Client: What is the target, and where does the binder sit?

Consultant: It is a 4Fe-4S dicluster domain-containing protein from an Aerophobetes bacterium, possibly just one domain of it. The site spans helices and loops, with a hydrophobic patch and charged residues nearby. All structures and outcomes here are computed, with no experimental check.

Client: The target sequence is: MKSKRGFRKVLVVEPDECGACRICEVVCSLIREGECNPAKSRIQILRREMLEVPLICQQCEVLFCASVCSKGAIVRDENTGAVLVDEKLCNGCGICIEACPFKAVFYDSKEKKVLICDLCRGNPQCVEWCPRESLQYLPGTASFRRKKTKGAQKCFLLLNEIRRGISKKIQIITKSKAS

The starting minibinder is: QPSSLEEALEEVEEMIKESKFSDKKKEKKLKILRLMYRYVKKKGEEEYYELFLRMLRYMVNFFKKYPHRLR

Co-folded model of the target and the binder:
């Protein structure tokens, strides 16, 4: 409970505001892994032409990632609602990556470990560094929870649209090479 | 090269120092920028240099256009 009235704060993602500057990836990887390396970030910006979607854990009410984890390594932090991975229990199998509807579970192949945003234990630095305020950390009032839900829905739809756009790009490139 | 990165870093640091952020927030942001700089210089790889420089230049251009966002 982060708010005075027991409203746990929520991470709200507004993808329409994202400019794909990737500052959040650099900050996250620095804070969490000691490296300015987007491959080790627990937020990644998926971009296709004019579409951008931040891929970051949405702290779902039903944790599909936890439900498929045979090692019990994925739990919710009751204080923040963040999804935590116990690295001592995690075997790096990666099944949770496939279970996430927001594609927000990442894998560090070099360290062989799963990366999931943990909200920086209640002080998300990606929010602090987002110049466009595409990422916000707000009291979990009914109004802001609705904003979070709408933002998550936008992220889900954009993710699907980008996947279709990748297919269209391949077709366009083939057509443009036709003399 | 190094002067280009250092120049961009100094510009962003000055924008933060002159901003409406609380003193506590300013101090934290400046510390994080210096950690990023140290990492990039220690690593010495062109890819990280260009990423950090691009990031700093984005911040400079964005906050020149929207200075009210520095709060």
């Amino acid at each position: 409970m982060k708010s005075k009235r027991g409203f746990r704060k929520v991470l709200v993602v507004e993808p329409d505001e994202c400019g794909a500057c990737r500052i959040c990836e650099v900050v996250c990887s620095l804070i969490r892994e000691g490296e300015c390396n987007p491959a080790k970030s627990r937020i990644q910006i998926l971009r296709r032409e004019m579409l951008e979607v931040p891929l970051i854990c949405q702290q779902c009410e039903v944790l599909f990632c936890a439900s498929v984890c045979s090692k019990g390594a994925i739990v919710r932090d009751e204080n923040t609602g963040a999804v935590l991975v116990d690295e001592k229990l995690c075997n790096g199998c990666g099944i949770c990556i496939e279970a996430c509807p927001f594609k927000a579970v990442f894998y560090d192949s070099k360290e062989k470990k799963v990366l999931i945003c943990d909200l920086c234990r209640g002080n998300p630095q990606c929010v602090e560094w987002c110049p466009r305020e595409s990422l916000q950390y707000l009291p979990g009032t009914a109004s802001f929870r609705r904003k979070k839900t709408k933002g998550a829905q936008k992220c889900f739809l954009l993710l699907n649209e980008i996947r279709r756009g990748i297919s269209k790009k391949i077709q366009i490139i083939t057509k443009s090479k036709a003399s | 090269q190094p002067s280009s990165l250092e120049e961009a870093l100094e510009e962003v640091e000055e924008m933060i120092k002159e901003s409406k952020f609380s003193d506590k927030k300013k101090e934290k942001k400046l510390k994080i920028l210096r950690l990023m700089y140290r990492y990039v210089k220690k690593k010495g790889e062109e890819e990280y240099y260009e990423l950090f420089l691009r990031m700093l230049r984005y911040m400079v251009n964005f906050f020149k256009k929207y200075p009210h966002r520095l709060r």

Each mutant is compared with the parent, the best design so far. In the binder's third helix, L51 packs on target V26 and P38. How do you rate L51H?

Consultant: Harmful, most likely. Histidine keeps those contacts, but binder Y48 loses its hydrogen bond to target N37. The rigid polar ring may fit poorly, though the contacts don't settle the cause.

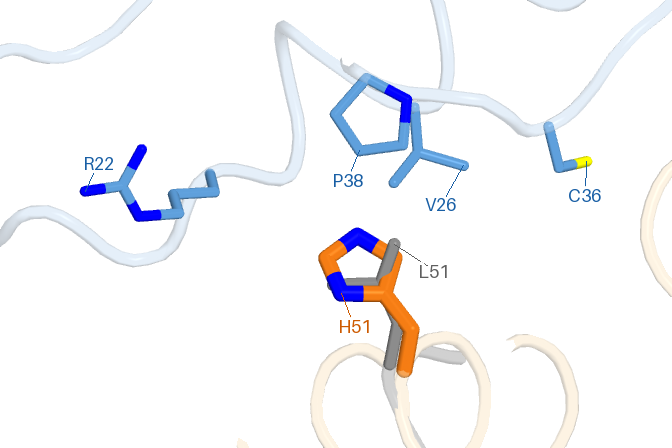
L51H beside target R22, V26, C36 and P38, with the old side chain gray, the new one orange and target residues blue. Each close-up shows one of several predicted models, with close polar atoms joined by dashes; the text goes by what most predictions agree on, which may be fewer bonds.

Client: M55, in the same helix, rests on target I23 and V26, while loop residue R69 hydrogen-bonds to the target's P131 backbone. Does M55F+R69F leave affinity intact?

Consultant: No, predicted affinity drops sharply, and no reliable pose emerges. A ring at 55 could crowd the interface, and phenylalanine cannot make arginine's side-chain hydrogen bond. Either could be responsible.

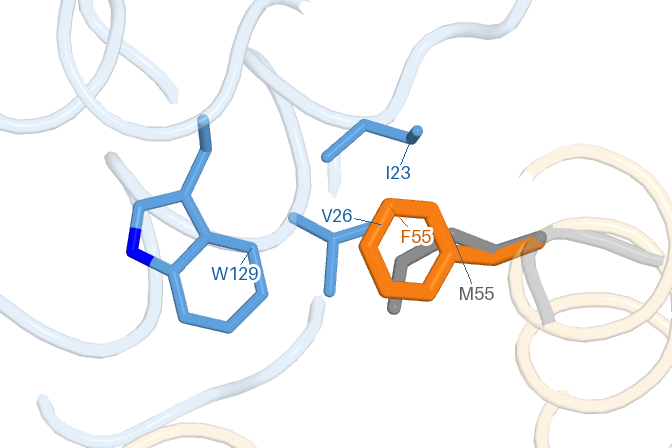
M55F laid onto the parent's pose, with target I23, V26 and W129.

Client: In the second helix, K25 forms a salt bridge with target E128, and I32 touches target I31 and W129. Is K25R+I32T a gain, loss or wash?

Consultant: A predicted gain, making this the parent. R25 keeps the bridge, T32 keeps only W129, and binder K29 now packs and pairs with target E128. Better charge pairing may explain it, but neither edit can be credited alone.

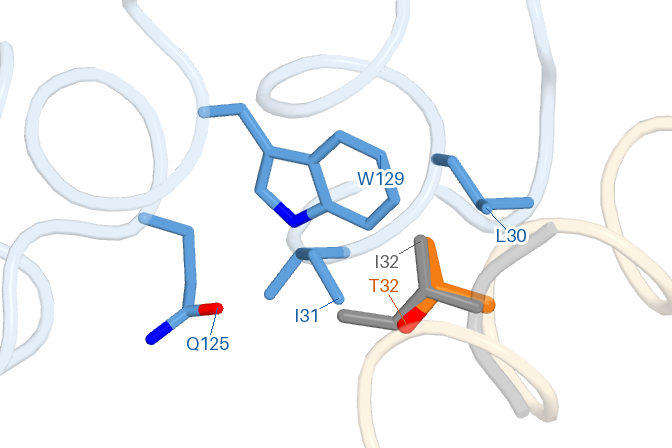
I32T with target L30, I31, Q125 and W129.

Client: Neighboring L33 lies on target W129, and R69 bonds to the target backbone. Your rating for L33N+R69L?

Consultant: Very harmful, most likely, with no dependable pose. Polar asparagine may be a poor partner for the tryptophan ring, while leucine removes a hydrogen-bond donor. This mutant cannot separate the effects.

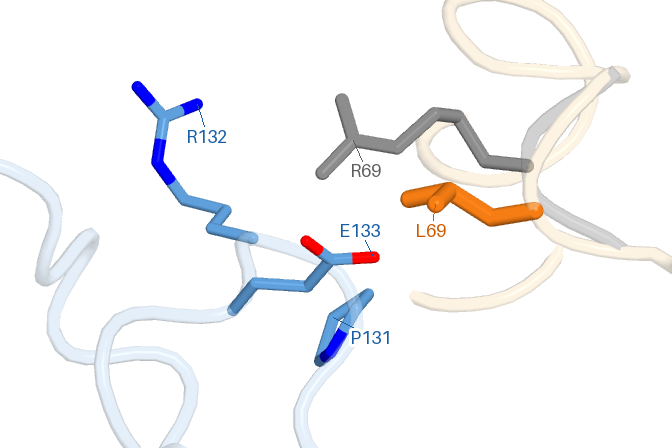
R69L overlaid on the parent's pose, near target P131, R132 and E133.

Client: K29 packs on target E128 and W129 and bonds to E128's side chain and backbone. M55 contacts target I23 and V26. Does affinity survive K29R+M55Y?

Consultant: No, it is predicted to fall steeply, and the binder cannot be placed with confidence. Arginine preserves charge but changes shape. A second aromatic at 55 makes crowding plausible, although both come with another edit.

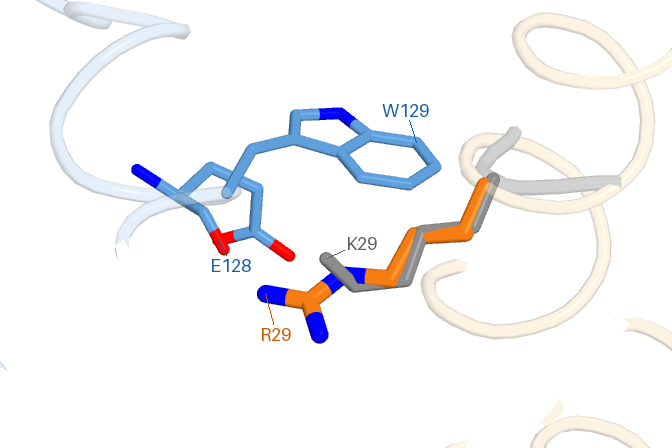
K29R superimposed on the parent's pose, with target E128 and W129.

Client: L51 now touches target R22, V26 and P38, and M59, in the third helix, touches target I23 and W129. Quick check on L51I+M59Q?

Consultant: A large predicted loss. I51 only grazes V26, and Q59 keeps I23 alone. Binder M36 also loses target L30, and binder Y48 its hydrogen bond. Isoleucine branches close to the backbone and may lack the needed reach, but Q59 could contribute.

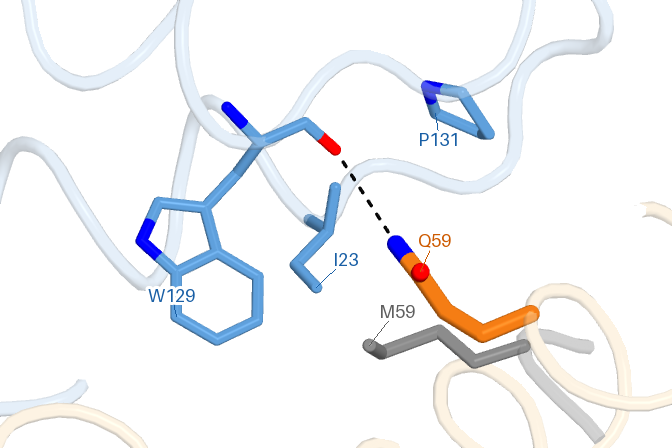
M59Q with target I23, W129 and P131.

Client: Y39, in the second helix, packs on target E35 and C36 and hydrogen-bonds to E35. K29 holds target E128 and W129. How would you rate K29L+Y39R?

Consultant: Very harmful, by prediction. The binder adopts a different pose, with L29 on target S67 and R39 paired with target E61. Losing both a charge pair and an aromatic contact probably undermines the original arrangement.

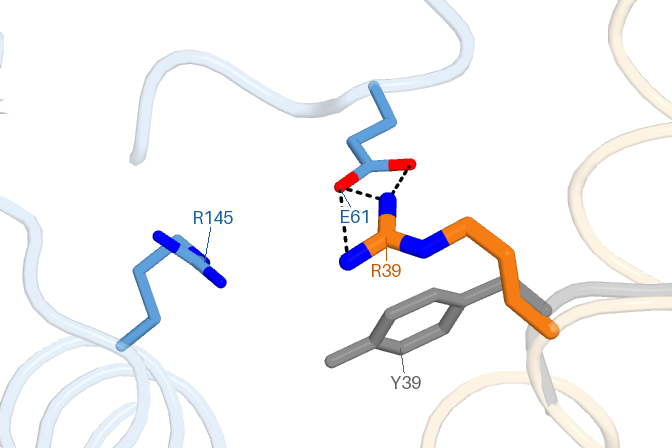
Y39R with target E61 and R145, the old binder laid onto the new pose.

Client: The binder's last residue, R71, forms a salt bridge with target E133. Does R71Q preserve affinity?

Consultant: No, modelled affinity drops. Q71 makes no lasting contact with the target. As the only edit, it suggests that charge pairing matters even in this tail.

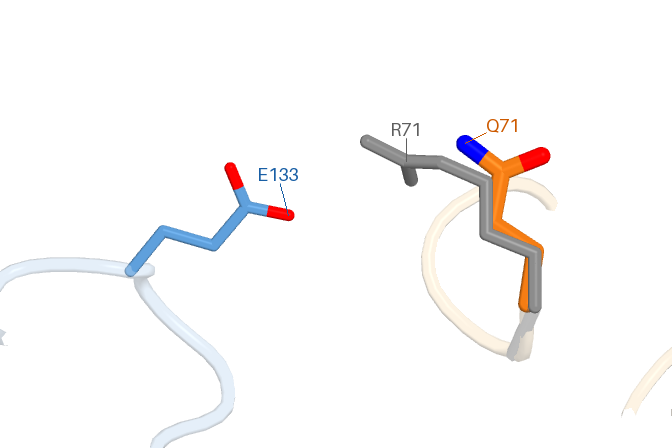
R71Q with target E133.

Client: R25 pairs with target E128, and L51 sits on target R22, V26 and P38. Gain, loss or wash for R25Y+L51P?

Consultant: A heavy predicted loss, without a trustworthy pose. Tyrosine cannot form the salt bridge, and proline tends to disrupt helices, so both are suspects.

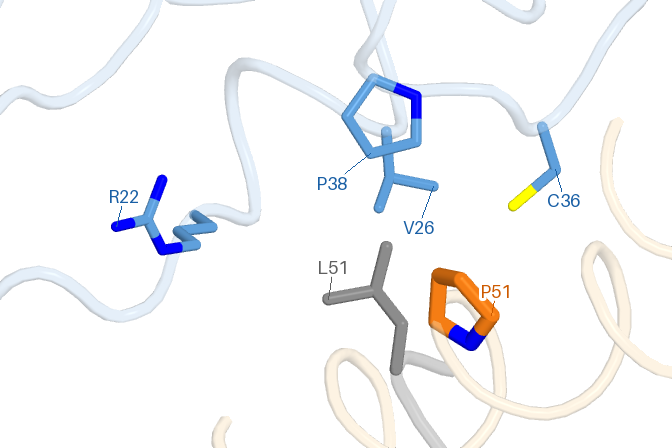
L51P with target R22, V26, C36 and P38.

Client: R25 and R71 bridge to target E128 and E133, respectively. Rate R25H+R71V.

Consultant: Most likely very harmful, and the pose is unresolved. Histidine is usually neutral and valine is nonpolar, so both charge pairs are probably forfeited.

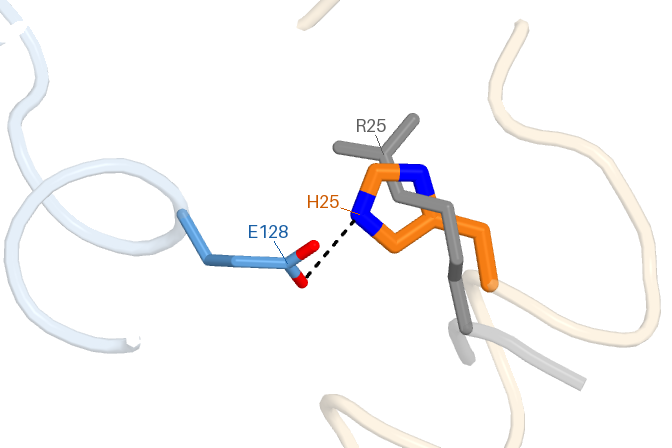
R25H placed on the parent's pose, beside target E128.

Client: Back to Y39, which packs on target E35 and C36 and hydrogen-bonds to E35. Does Y39W leave affinity intact?

Consultant: Predicted affinity actually rises greatly, so this becomes the parent. W39 keeps the packing without the hydrogen bond, and binder V40 now reaches target C36. Broad aromatic coverage of this loop seems more valuable than tyrosine's hydroxyl.

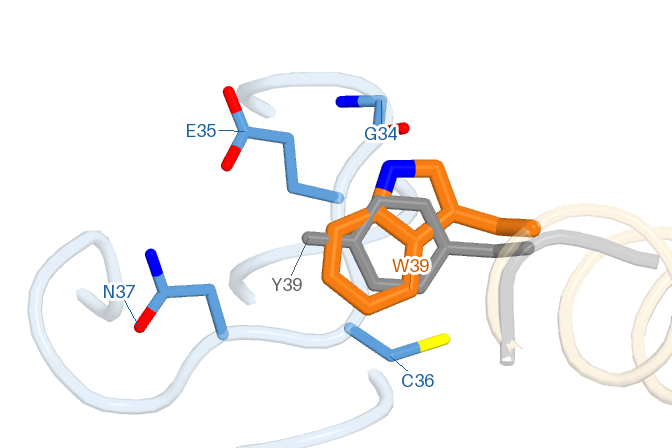
Y39W with target G34, E35, C36 and N37.

Client: M55 lies against target I23 and V26, and F63, in the same helix, against target P131. What is your quick call on M55A+F63Y?

Consultant: A predicted gain, and we carry both forward. A55 touches only I23, and Y63 stays on P131. Binder M36, Y48 and F52 newly reach target W129, P38 and I23, respectively. A small residue at 55 may let the helices settle closer, consistent with the aromatic mutants there.

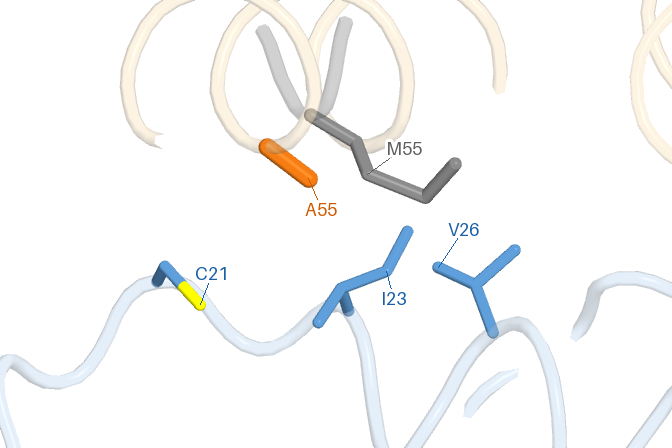
M55A with target C21, I23 and V26.

Client: K28, in the second helix, brushes target N123 and Q125. M59 packs on target I23 and W129. How does K28Q+M59Q rate?

Consultant: Neutral, most likely, so the parent stays. Q28 has no steady contact, while Q59 hydrogen-bonds to the target's W129 backbone, perhaps offsetting lost packing. This points toward L51I in the earlier loss with M59Q, though the parent differs.

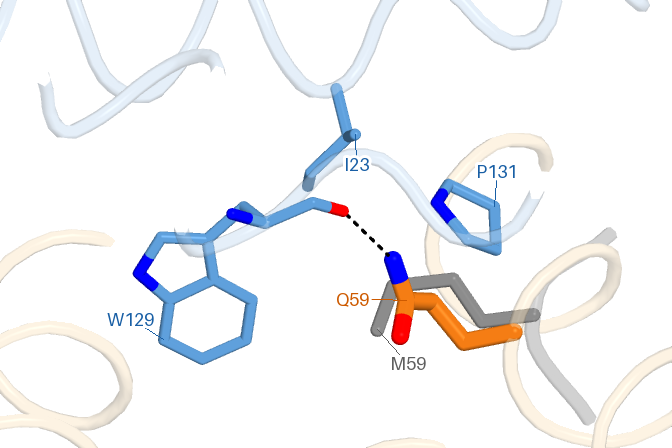
M59Q shown with target I23, W129 and P131.

Client: Y63 rests on target P131. Is affinity intact after reverting it with Y63F?

Consultant: Yes, predicted affinity is about the same, and the parent keeps tyrosine. Either ring packs on the proline, so the hydroxyl seems dispensable. That points to M55A as the source of the earlier gain.

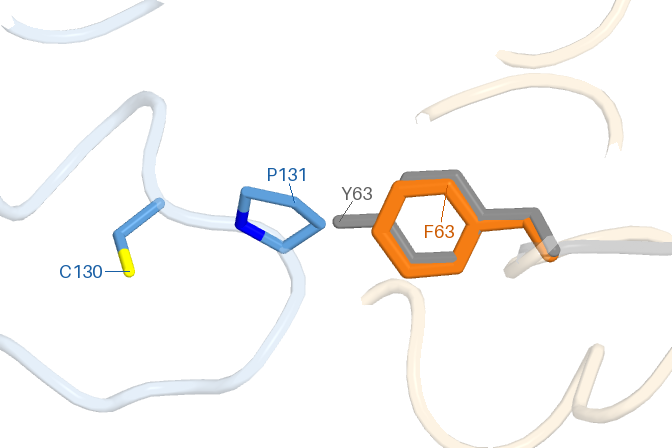
Y63F with target C130 and P131.

Client: Given K28's light contact with target N123 and Q125, is K28S a gain, loss or wash?

Consultant: A predicted wash, and it is not kept. Serine makes no stable target contact. As with glutamine, this suggests position 28 contributes little.

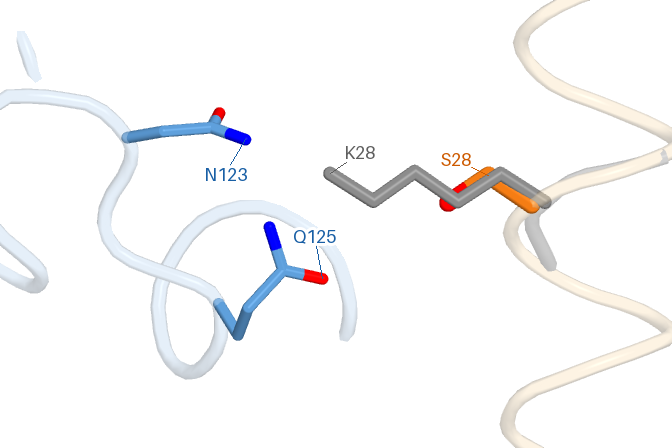
K28S with target N123 and Q125.

Client: L51 still contacts target R22, V26 and P38. Your rating for L51Q?

Consultant: Probably neutral, leaving the parent unchanged. Q51 retains V26 and P38 and hydrogen-bonds to target E25, while binder Y48 loses its bond to target N37. The new bond may compensate, and flexible glutamine may fit where histidine and isoleucine struggle, albeit in different parents.

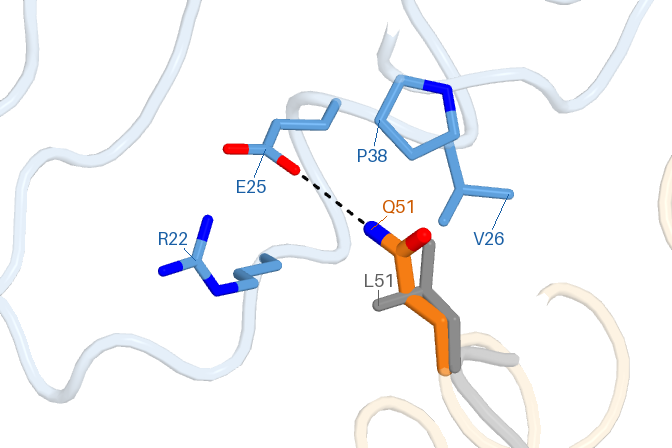
L51Q with target R22, E25, V26 and P38.

Client: K28 skims target N123 and Q125, and L33 packs on target W129. Does affinity hold with K28S+L33N?

Consultant: No, predicted affinity plunges. S28 hardly touches Q125, and N33 hardly touches W129. Some contacts appear elsewhere, but binder M36 loses target V26 and C36, and binder V40 loses C36 too. Since K28S alone is neutral, L33N is the likely cause, presumably by removing hydrophobic support at W129.

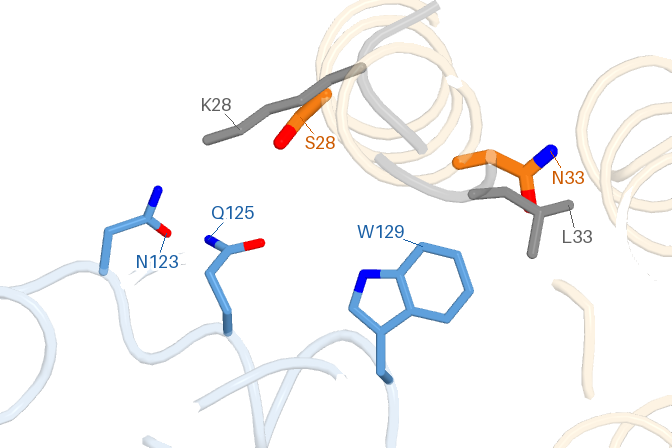
K28S+L33N with target N123, Q125 and W129.

Client: Which design is best overall?

Consultant: The one carrying K25R+I32T+Y39W+M55A+F63Y. It is predicted to bind far better than the start, with a confidently modelled interface.

Its sequence is: QPSSLEEALEEVEEMIKESKFSDKRKEKKLKTLRLMYRWVKKKGEEEYYELFLRALRYMVNFYKKYPHRLR

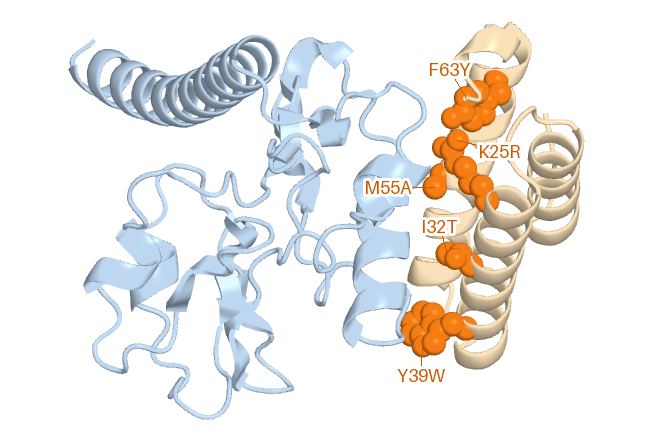
The final complex, with the target pale blue, the binder pale orange and side chains that differ from the start as orange spheres.

Client: So what does this target want from a binder?

Consultant: The predictions favor a hydrophobic center flanked by charge pairs. Binder L33 covers target W129, M36 spans the patch around target V26 and L30, and tryptophan at 39 lies on target E35 and C36. They favor small alanine at 55, facing target I23, and either phenylalanine or tyrosine at 63, on target P131. Binder Y48, Y58 and F62 add packing, though no mutant tests them.

At the edges, they favor positive residues at binder 25 and 29 for target E128, and arginine at 71 for target E133. R69 bonds to the target backbone, but its own contribution is never isolated. Position 28 is permissive, and glutamine appears tolerated at 51 and 59, where it finds hydrogen bonds.

The predictions argue against asparagine at 33, histidine at 51 and removing the charge at 71. On the weaker evidence of paired edits, they also disfavor aromatics at 55, isoleucine or proline at 51, and neutral replacements for the residues facing target E128.